# Mutating a helical minibinder against an RsaL-like HTH domain

Target, a bacterial RsaL-like HTH domain-containing protein: MSEPKLLCESGEAALELRKRLGINQTVFWRHVGVTQSGGSRYESGRIVPAQVLWALHFVYGSEKEAQELLAQLRQPVTKETVTDEHDRTQ

Starting binder, a 75-residue minibinder: SSKLEIAREFADVAREVLAQLPEDPEYDRYLEDIDAILAAAQTPEEIIASLVRRSDVFYRAQQKLRRKLAAEKNN

A model of the two together, with the target as the first chain:
Amino acid sequence: MSEPKLLCESGEAALELRKRLGINQTVFWRHVGVTQSGGSRYESGRIVPAQVLWALHFVYGSEKEAQELLAQLRQPVTKETVTDEHDRTQ
Amino acid sequence: SSKLEIAREFADVAREVLAQLPEDPEYDRYLEDIDAILAAAQTPEEIIASLVRRSDVFYRAQQKLRRKLAAEKNN
Repeated sequence: MSEPKLLCESGEAALELRKRLGINQTVFWRHVGVTQSGGSRYESGRIVPAQVLWALHFVYGSEKEAQELLAQLRQPVTKETVTDEHDRTQ
Repeated sequence: SSKLEIAREFADVAREVLAQLPEDPEYDRYLEDIDAILAAAQTPEEIIASLVRRSDVFYRAQQKLRRKLAAEKNN
């Protein structure tokens, strides 16, 4: 697993996030540029493109989570030896 | 707001990644597009969504850079 750590790694995870946030399906997906019908298909098991997973991360994630993804995107060869519970100190 | 700062950092990251790869007119056009999106009079959420929707070029460039760096590590 060399992919960046994401807030949602699937449509099912996005469904769970939407339920936690209490936002209706149309509004939730619109904020990441996805139609309601497209979002419904993702929630039902359609494979979610990486850039949509990124959008979910940036729009719905915390500022810290967004910064962590940006750091990973800046350094595509990641995860060499970072196992610390704390983030990198940079 | 913090979302706008994140969008600007996303653009900066894209520039840094593309700068590590051979020049390509597609990269130049992509960077111009994201500059235009950042300059648009939109909410930070709309800016982020627009940037991410256009990030297929950036995604492919990252995969290329990842392979390049992994090969250098193994050599």

The site was mostly helical. It included a hydrophobic surface formed by target Trp54, Ala55, Phe58, Val59, Leu70 and Leu73, along with polar Gln51, Glu63, Gln67 and Arg74, and a stretch ending in Pro76 and Val77. The binder met it with its first and third helices. All structures and binding outcomes here were computed, not measured.

## Val17Thr

With Val17Thr in place, the target was predicted to be engaged better than by the starting binder. Val17, in the first helix, had only grazed target Leu73, and threonine kept no lasting contact. Elsewhere, binder Val52 reached target Phe58 and binder Arg66 reached target Pro4, so the benefit may have been indirect. This variant became the running best.

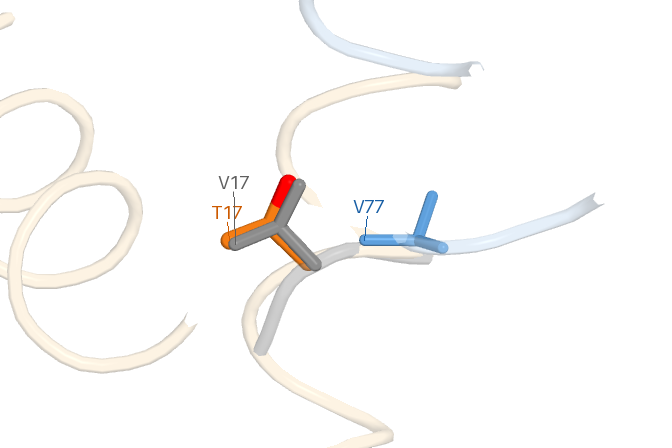
Val17Thr near target Val77, with the old binder overlaid on the new pose; the old side chain is gray, the new one orange and target residues blue. Throughout, dashed lines are the polar contacts of just the one model drawn; the text counts only contacts that most of the models share.

## Gln62Leu

Gln62Leu weakened predicted binding. In the third helix, Gln62 had both rested against target Leu73 and hydrogen-bonded to its backbone. Leucine, which has no polar side-chain group, lay against target Trp54 instead. The new hydrophobic contact apparently did not repay the lost bond, and glutamine stayed.

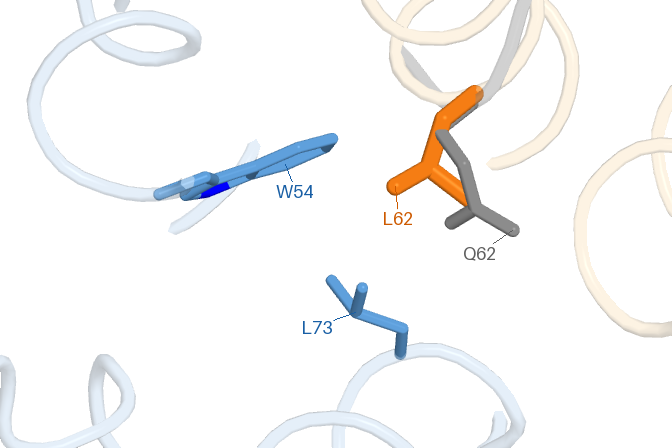
Gln62Leu with target Trp54 and Leu73, the old binder overlaid on the new pose.

## Lys3Leu + Val52Trp + Asp56Thr

Lys3Leu + Val52Trp + Asp56Thr gave a large loss in predicted affinity. Binder positions 3 and 56 touched the target only lightly, before and after. Trp52 kept valine's contact with target Ala55 and hydrogen-bonded to the backbone of target Gln51, but lost target Phe58. Its bulk may have been awkward, although the loss could not be assigned to one mutation. All three were discarded.

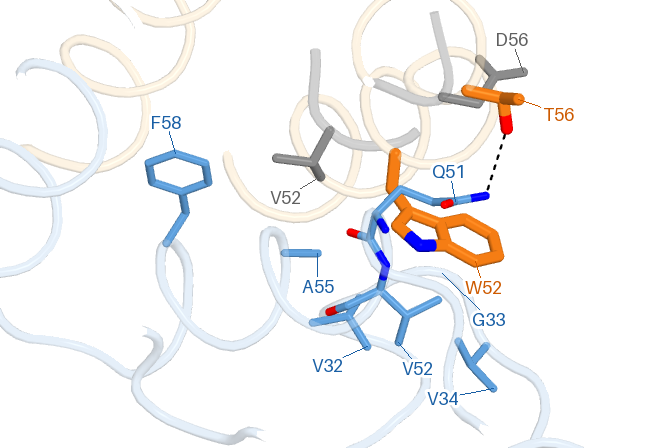
Val52Trp and Asp56Thr among target Val32, Gly33, Gln51, Ala55 and Phe58.

## Asp56Glu

When Asp56Glu was made, predicted binding stayed about level. Aspartate, in the third helix, had just brushed target Gln51, whereas the longer glutamate settled against it. Binder Phe58 also gained contact with target Leu73. The added contacts brought no clear advantage, and the running best was unchanged.

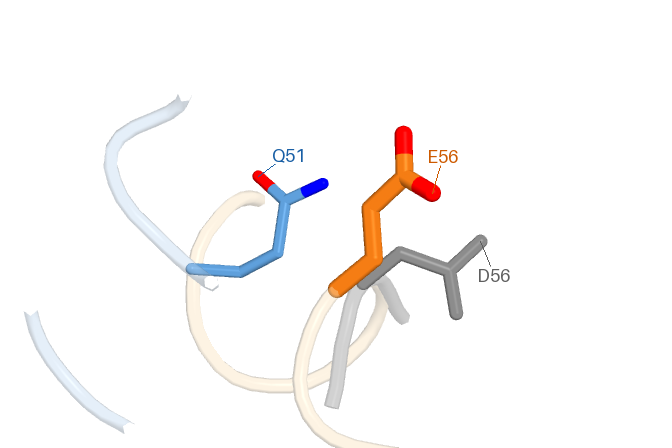
Asp56Glu beside target Gln51.

## Lys73Leu

Introduced near the binder's C terminus, Lys73Leu had little effect on predicted binding. Neither side chain held a contact with the target, so leucine presumably had no surface to bury itself against. Binder Leu69 lost target Pro76 without evident cost. Lysine was retained.

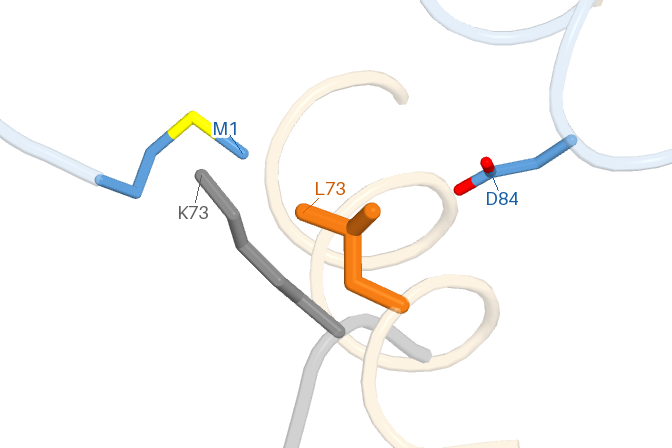
Lys73Leu with target Met1 and Asp84.

## Glu72Asp

With Glu72Asp, the modelled binding matched that of the running best. The mutation shortened an acidic side chain late in the third helix while preserving its charge. Neither form engaged the target, and it was not carried forward.

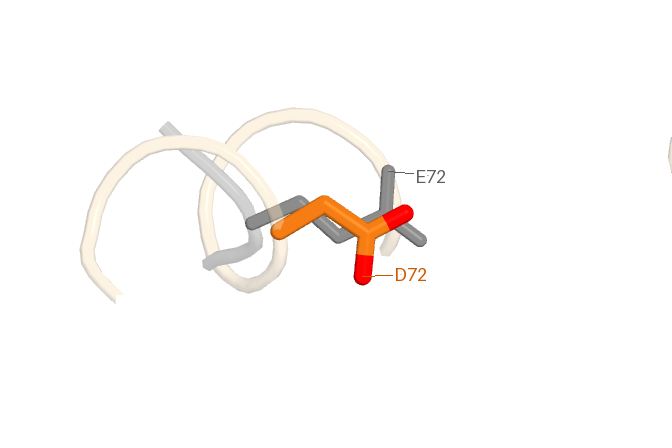
Glu72Asp, the old binder overlaid on the new pose, with no target residue near enough to draw.

## Val13Leu

Val13Leu weakened the predicted interaction. Val13, in the first helix, had nestled against target Leu70, Leu73 and Arg74. Leucine lost Leu70, while binder Gln62 and Leu69 lost their packing against target Leu73 and Pro76, respectively. The longer side chain probably fitted less snugly and disturbed its neighbours, so valine remained.

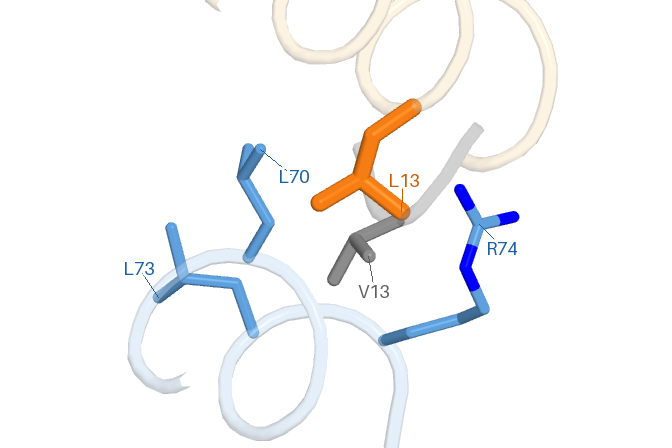
Val13Leu against target Leu70, Leu73 and Arg74.

## Leu31Lys + Val52Thr + Ser55Gly

Leu31Lys + Val52Thr + Ser55Gly produced a large gain in predicted affinity. Position 31, in the second helix, stayed clear of the target. Thr52 exchanged valine's contacts with target Ala55 and Phe58 for packing and a hydrogen bond to the backbone of target Val32. Ser55 had leaned on target Trp54, whereas Gly55 hydrogen-bonded through its backbone to target Gln51.

The pose shifted. Binder Phe10 gained target Trp54 and Leu73, and binder Lys3 bonded to the backbone of target Gly61, although binder Glu16 lost its salt bridge to target Arg74. Removing the serine side chain may have let the helices reseat, but no mutation was tested alone. This variant became the running best.

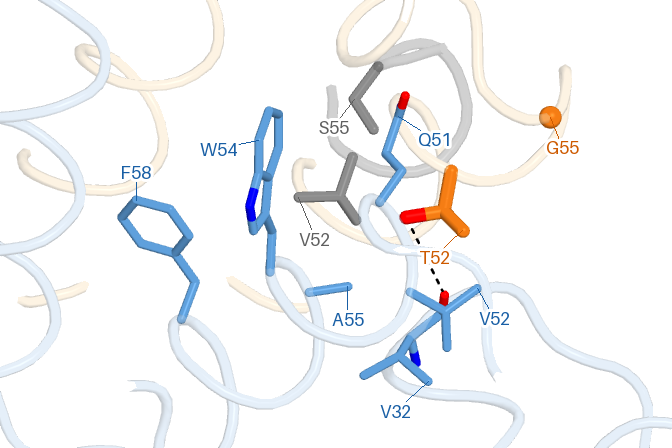
Val52Thr and Ser55Gly among target Val32, Gln51, Trp54, Ala55 and Phe58.

## Leu69Trp

When Leu69Trp was made, predicted binding hardly moved. Like leucine, tryptophan lay against target Pro76, and it added a hydrogen bond to that residue's backbone and contact with target Lys79. This end of the third helix seemed to accommodate a large ring without rewarding it. Leucine was kept.

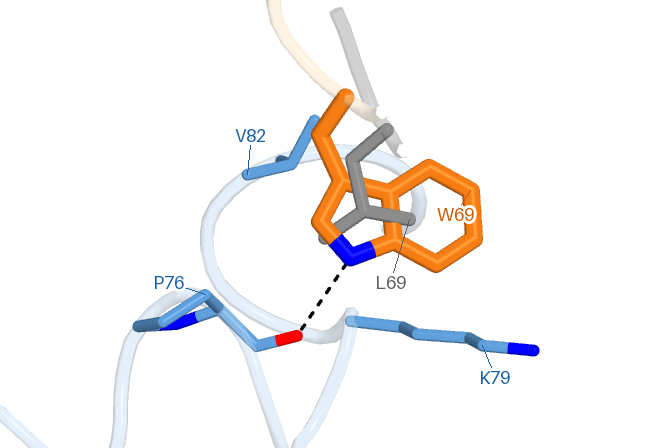
Leu69Trp with target Pro76, Lys79 and Val82.

## Ser2Val

Ser2Val, in the binder's N-terminal loop, impaired predicted binding. Serine had skimmed target Glu63; valine pressed against it, and binder Ser1 lost its hydrogen bond to target Gln67. A nonpolar group beside a carboxylate may have been a poor match. The mutation was dropped.

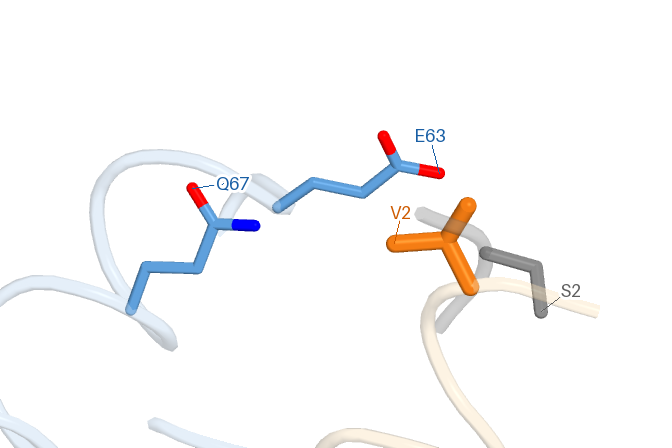
Ser2Val near target Glu63 and Gln67.

## Leu65Tyr

With Leu65Tyr, the target was predicted to be engaged far worse than by the running best. Both residues contacted target Pro76 from the third helix, but other contacts disappeared: binder Phe10 with target Trp54, binder Glu16 with target Val77, and the hydrogen bond from binder Tyr30 to target Gln51. The larger ring may have pushed the interface out of register. Leucine stayed.

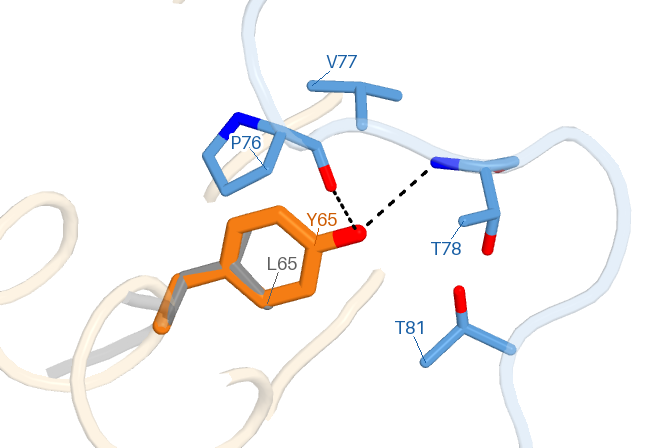
Leu65Tyr with target Pro76, Val77, Thr78 and Thr81, the old binder overlaid on the new pose.

## Glu9Gln

Glu9Gln left predicted binding essentially as it was. Glu9, in the first helix, had lain against target Leu70 and formed a salt bridge with target Arg74. Glutamine preserved the packing and hydrogen-bonded to the arginine, suggesting that a neutral polar partner sufficed. Binder Ser1 lost its bond to target Gln67 without evident penalty. Glutamate was retained.

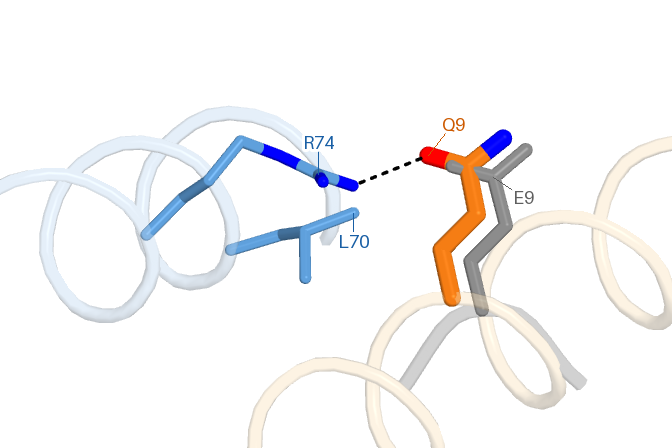
Glu9Gln with target Leu70 and Arg74.

## Glu9Phe

Glu9Phe brought a large loss in predicted affinity. The variant could not be placed reliably on the target, so its contacts were unknown. Unlike glutamate or glutamine, phenylalanine offers target Arg74 no side-chain hydrogen bond, and its rigid ring may also have crowded target Leu70. It was discarded.

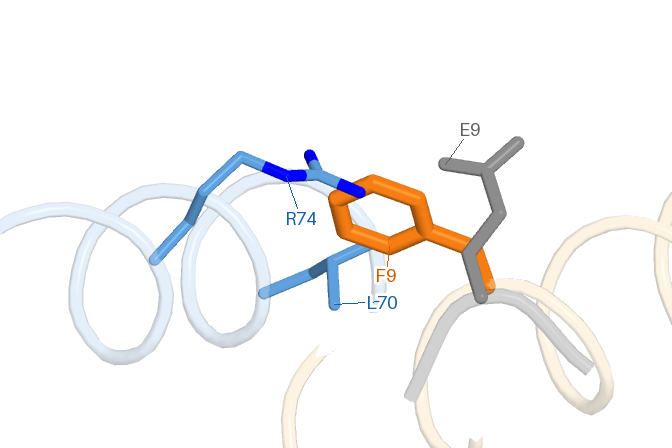
Glu9Phe, overlaid on the earlier design's pose, with target Leu70 and Arg74.

## Thr17Gln

When Thr17Gln was made, predicted binding went down. Threonine had only brushed target Val77; glutamine rested on it and hydrogen-bonded to the backbone of target Leu73. However, binder Val13 lost that leucine and binder Phe10 lost target Trp54. The longer reach seemed to come at the expense of central packing, and threonine stayed.

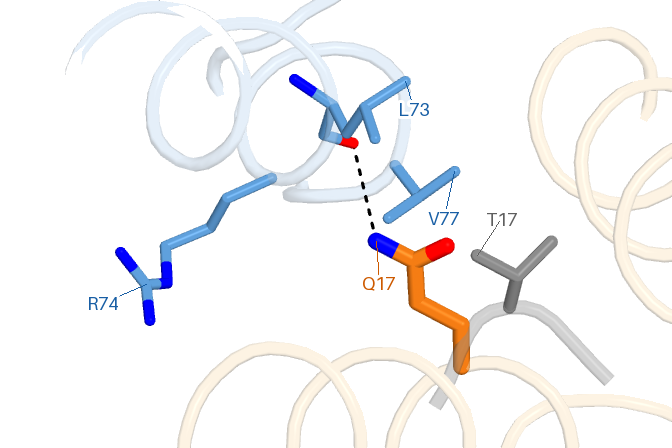
Thr17Gln with target Leu73, Arg74 and Val77.

## Leu51Phe

Leu51Phe had no clear effect on predicted binding. Binder Leu51, in the third helix, had bonded to target Gln51 through its backbone, while phenylalanine made no persistent contact. Gains elsewhere, including binder Ala49 against target Val32, may have offset the losses. The running best stood.

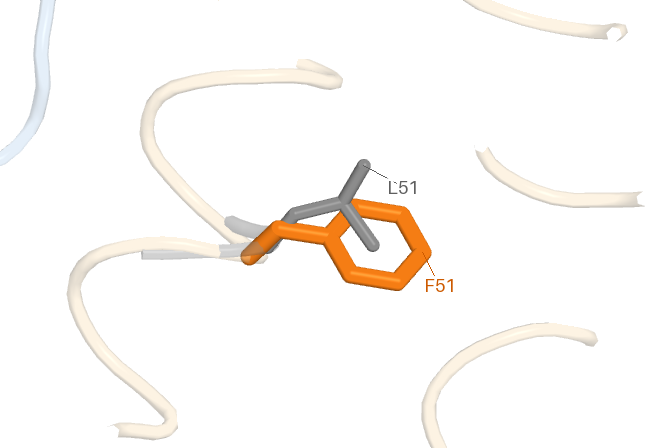
Leu51Phe, with no target residue close enough to draw.

## Asp56Glu with Lys31, Thr52 and Gly55 present

With Asp56Glu in this background, the target was predicted to be engaged better than by the running best. Aspartate had grazed target Pro49 and Gln51, and glutamate grazed only Gln51. Binder Thr52 gained contact with target Gln51, Val52 and Ala55, while binder Phe10 lost target Trp54 and binder Tyr30 and Leu51 lost their bonds to target Gln51. The same mutation had been neutral earlier, so its value probably depended on the shifted pose. This variant became the running best.

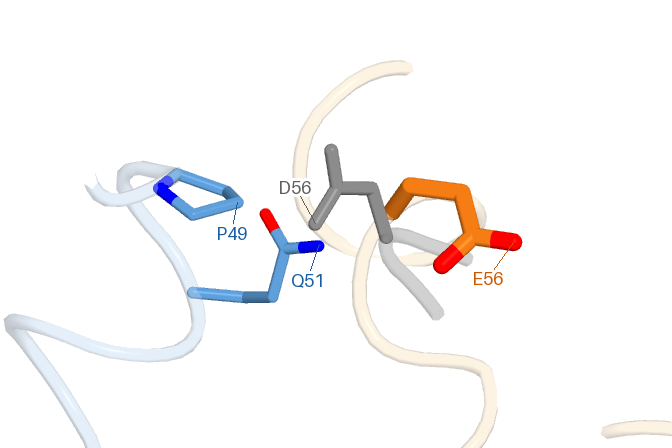
Asp56Glu near target Pro49 and Gln51.

## Ile48Gln

Ile48Gln weakened predicted binding. From the third helix, isoleucine had covered target Ala55, Phe58 and Val59; glutamine lost Ala55. Binder Thr52 regained its bond to target Val32 but left target Gln51 and Ala55, and binder Phe58 left target Leu73. An amide probably suited this hydrophobic patch poorly, and isoleucine remained.

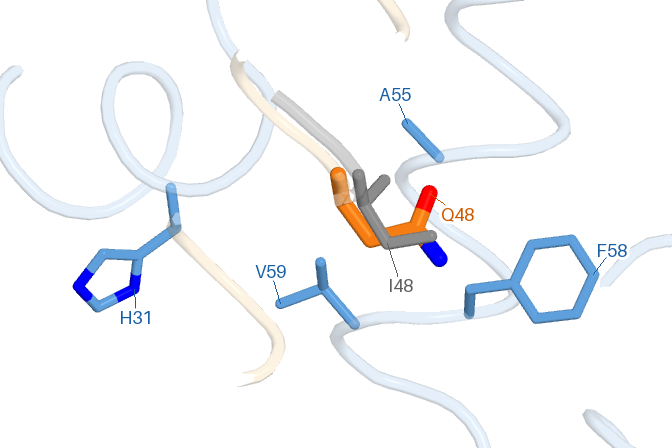
Ile48Gln with target His31, Ala55, Phe58 and Val59.

## Lys3Arg + Ala49Tyr + Phe58Ile

Lys3Arg + Ala49Tyr + Phe58Ile caused a large loss in predicted affinity. Binder Lys3 had hydrogen-bonded to the backbones of target Phe58, Val59 and Gly61; arginine lost the Val59 bond and the packing against target Ser62 and Glu63. Tyr49 leaned on target Gly33, which alanine had merely skimmed. Binder Phe58 had sat against target Trp54 and Leu73, whereas isoleucine scarcely reached Trp54. The poorer fit at positions 3 and 58 was a plausible cause, but no mutation was isolated, and none was kept.

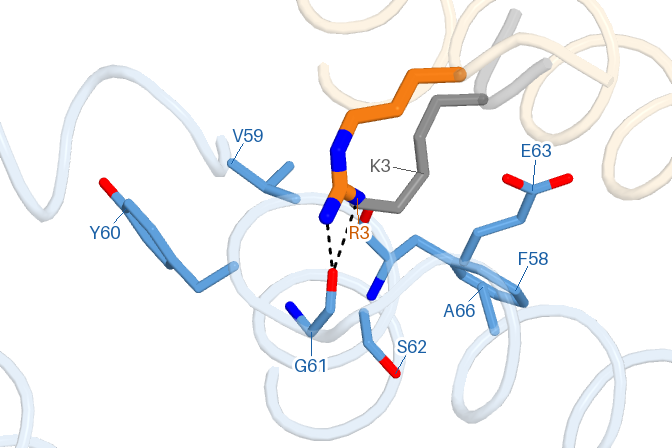
Lys3Arg with target Phe58, Val59, Gly61, Ser62 and Glu63.

## The final design and what the target wants

The best design carried Val17Thr + Leu31Lys + Val52Thr + Ser55Gly + Asp56Glu. Its interface was modelled with confidence, and its predicted binding was far better than the starting binder's.

Final sequence: SSKLEIAREFADVARETLAQLPEDPEYDRYKEDIDAILAAAQTPEEIIASLTRRGEVFYRAQQKLRRKLAAEKNN

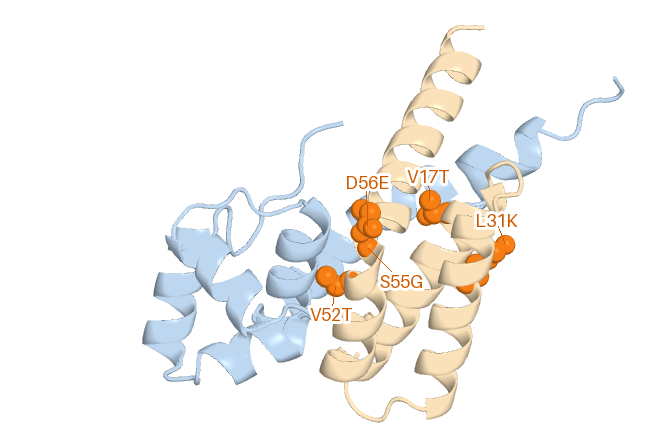
The final complex, with the target pale blue, the binder pale orange and side chains that differ from the start as orange spheres.

The predictions favored closely fitted hydrophobic side chains on the binder: Val13 against target Leu70 and Leu73, Ile48 over target Ala55, Phe58 and Val59, and Leu65 beside target Pro76. Binder Ile6, Phe10, Phe58 and Tyr59 completed the hydrophobic face, though none was tested alone.

Polar side chains were favored where the target offered partners: glutamine at binder position 62 for the backbone of target Leu73, and glutamate or glutamine at position 9 for target Arg74. Binder Lys3 bonded to the target backbone around Val59, but was changed only in combinations. Binder Thr17 was preferred, as was the Lys31, Thr52 and Gly55 set, after which Glu56 also helped.

The predictions argued against larger residues at binder positions 13 and 65, glutamine at 17 or 48, and the hydrophobic replacements tried at 2, 9 and 62. Mutations at 51, 69, 72 and 73 made little difference. An added contact was often no predicted gain, particularly when packing elsewhere was lost.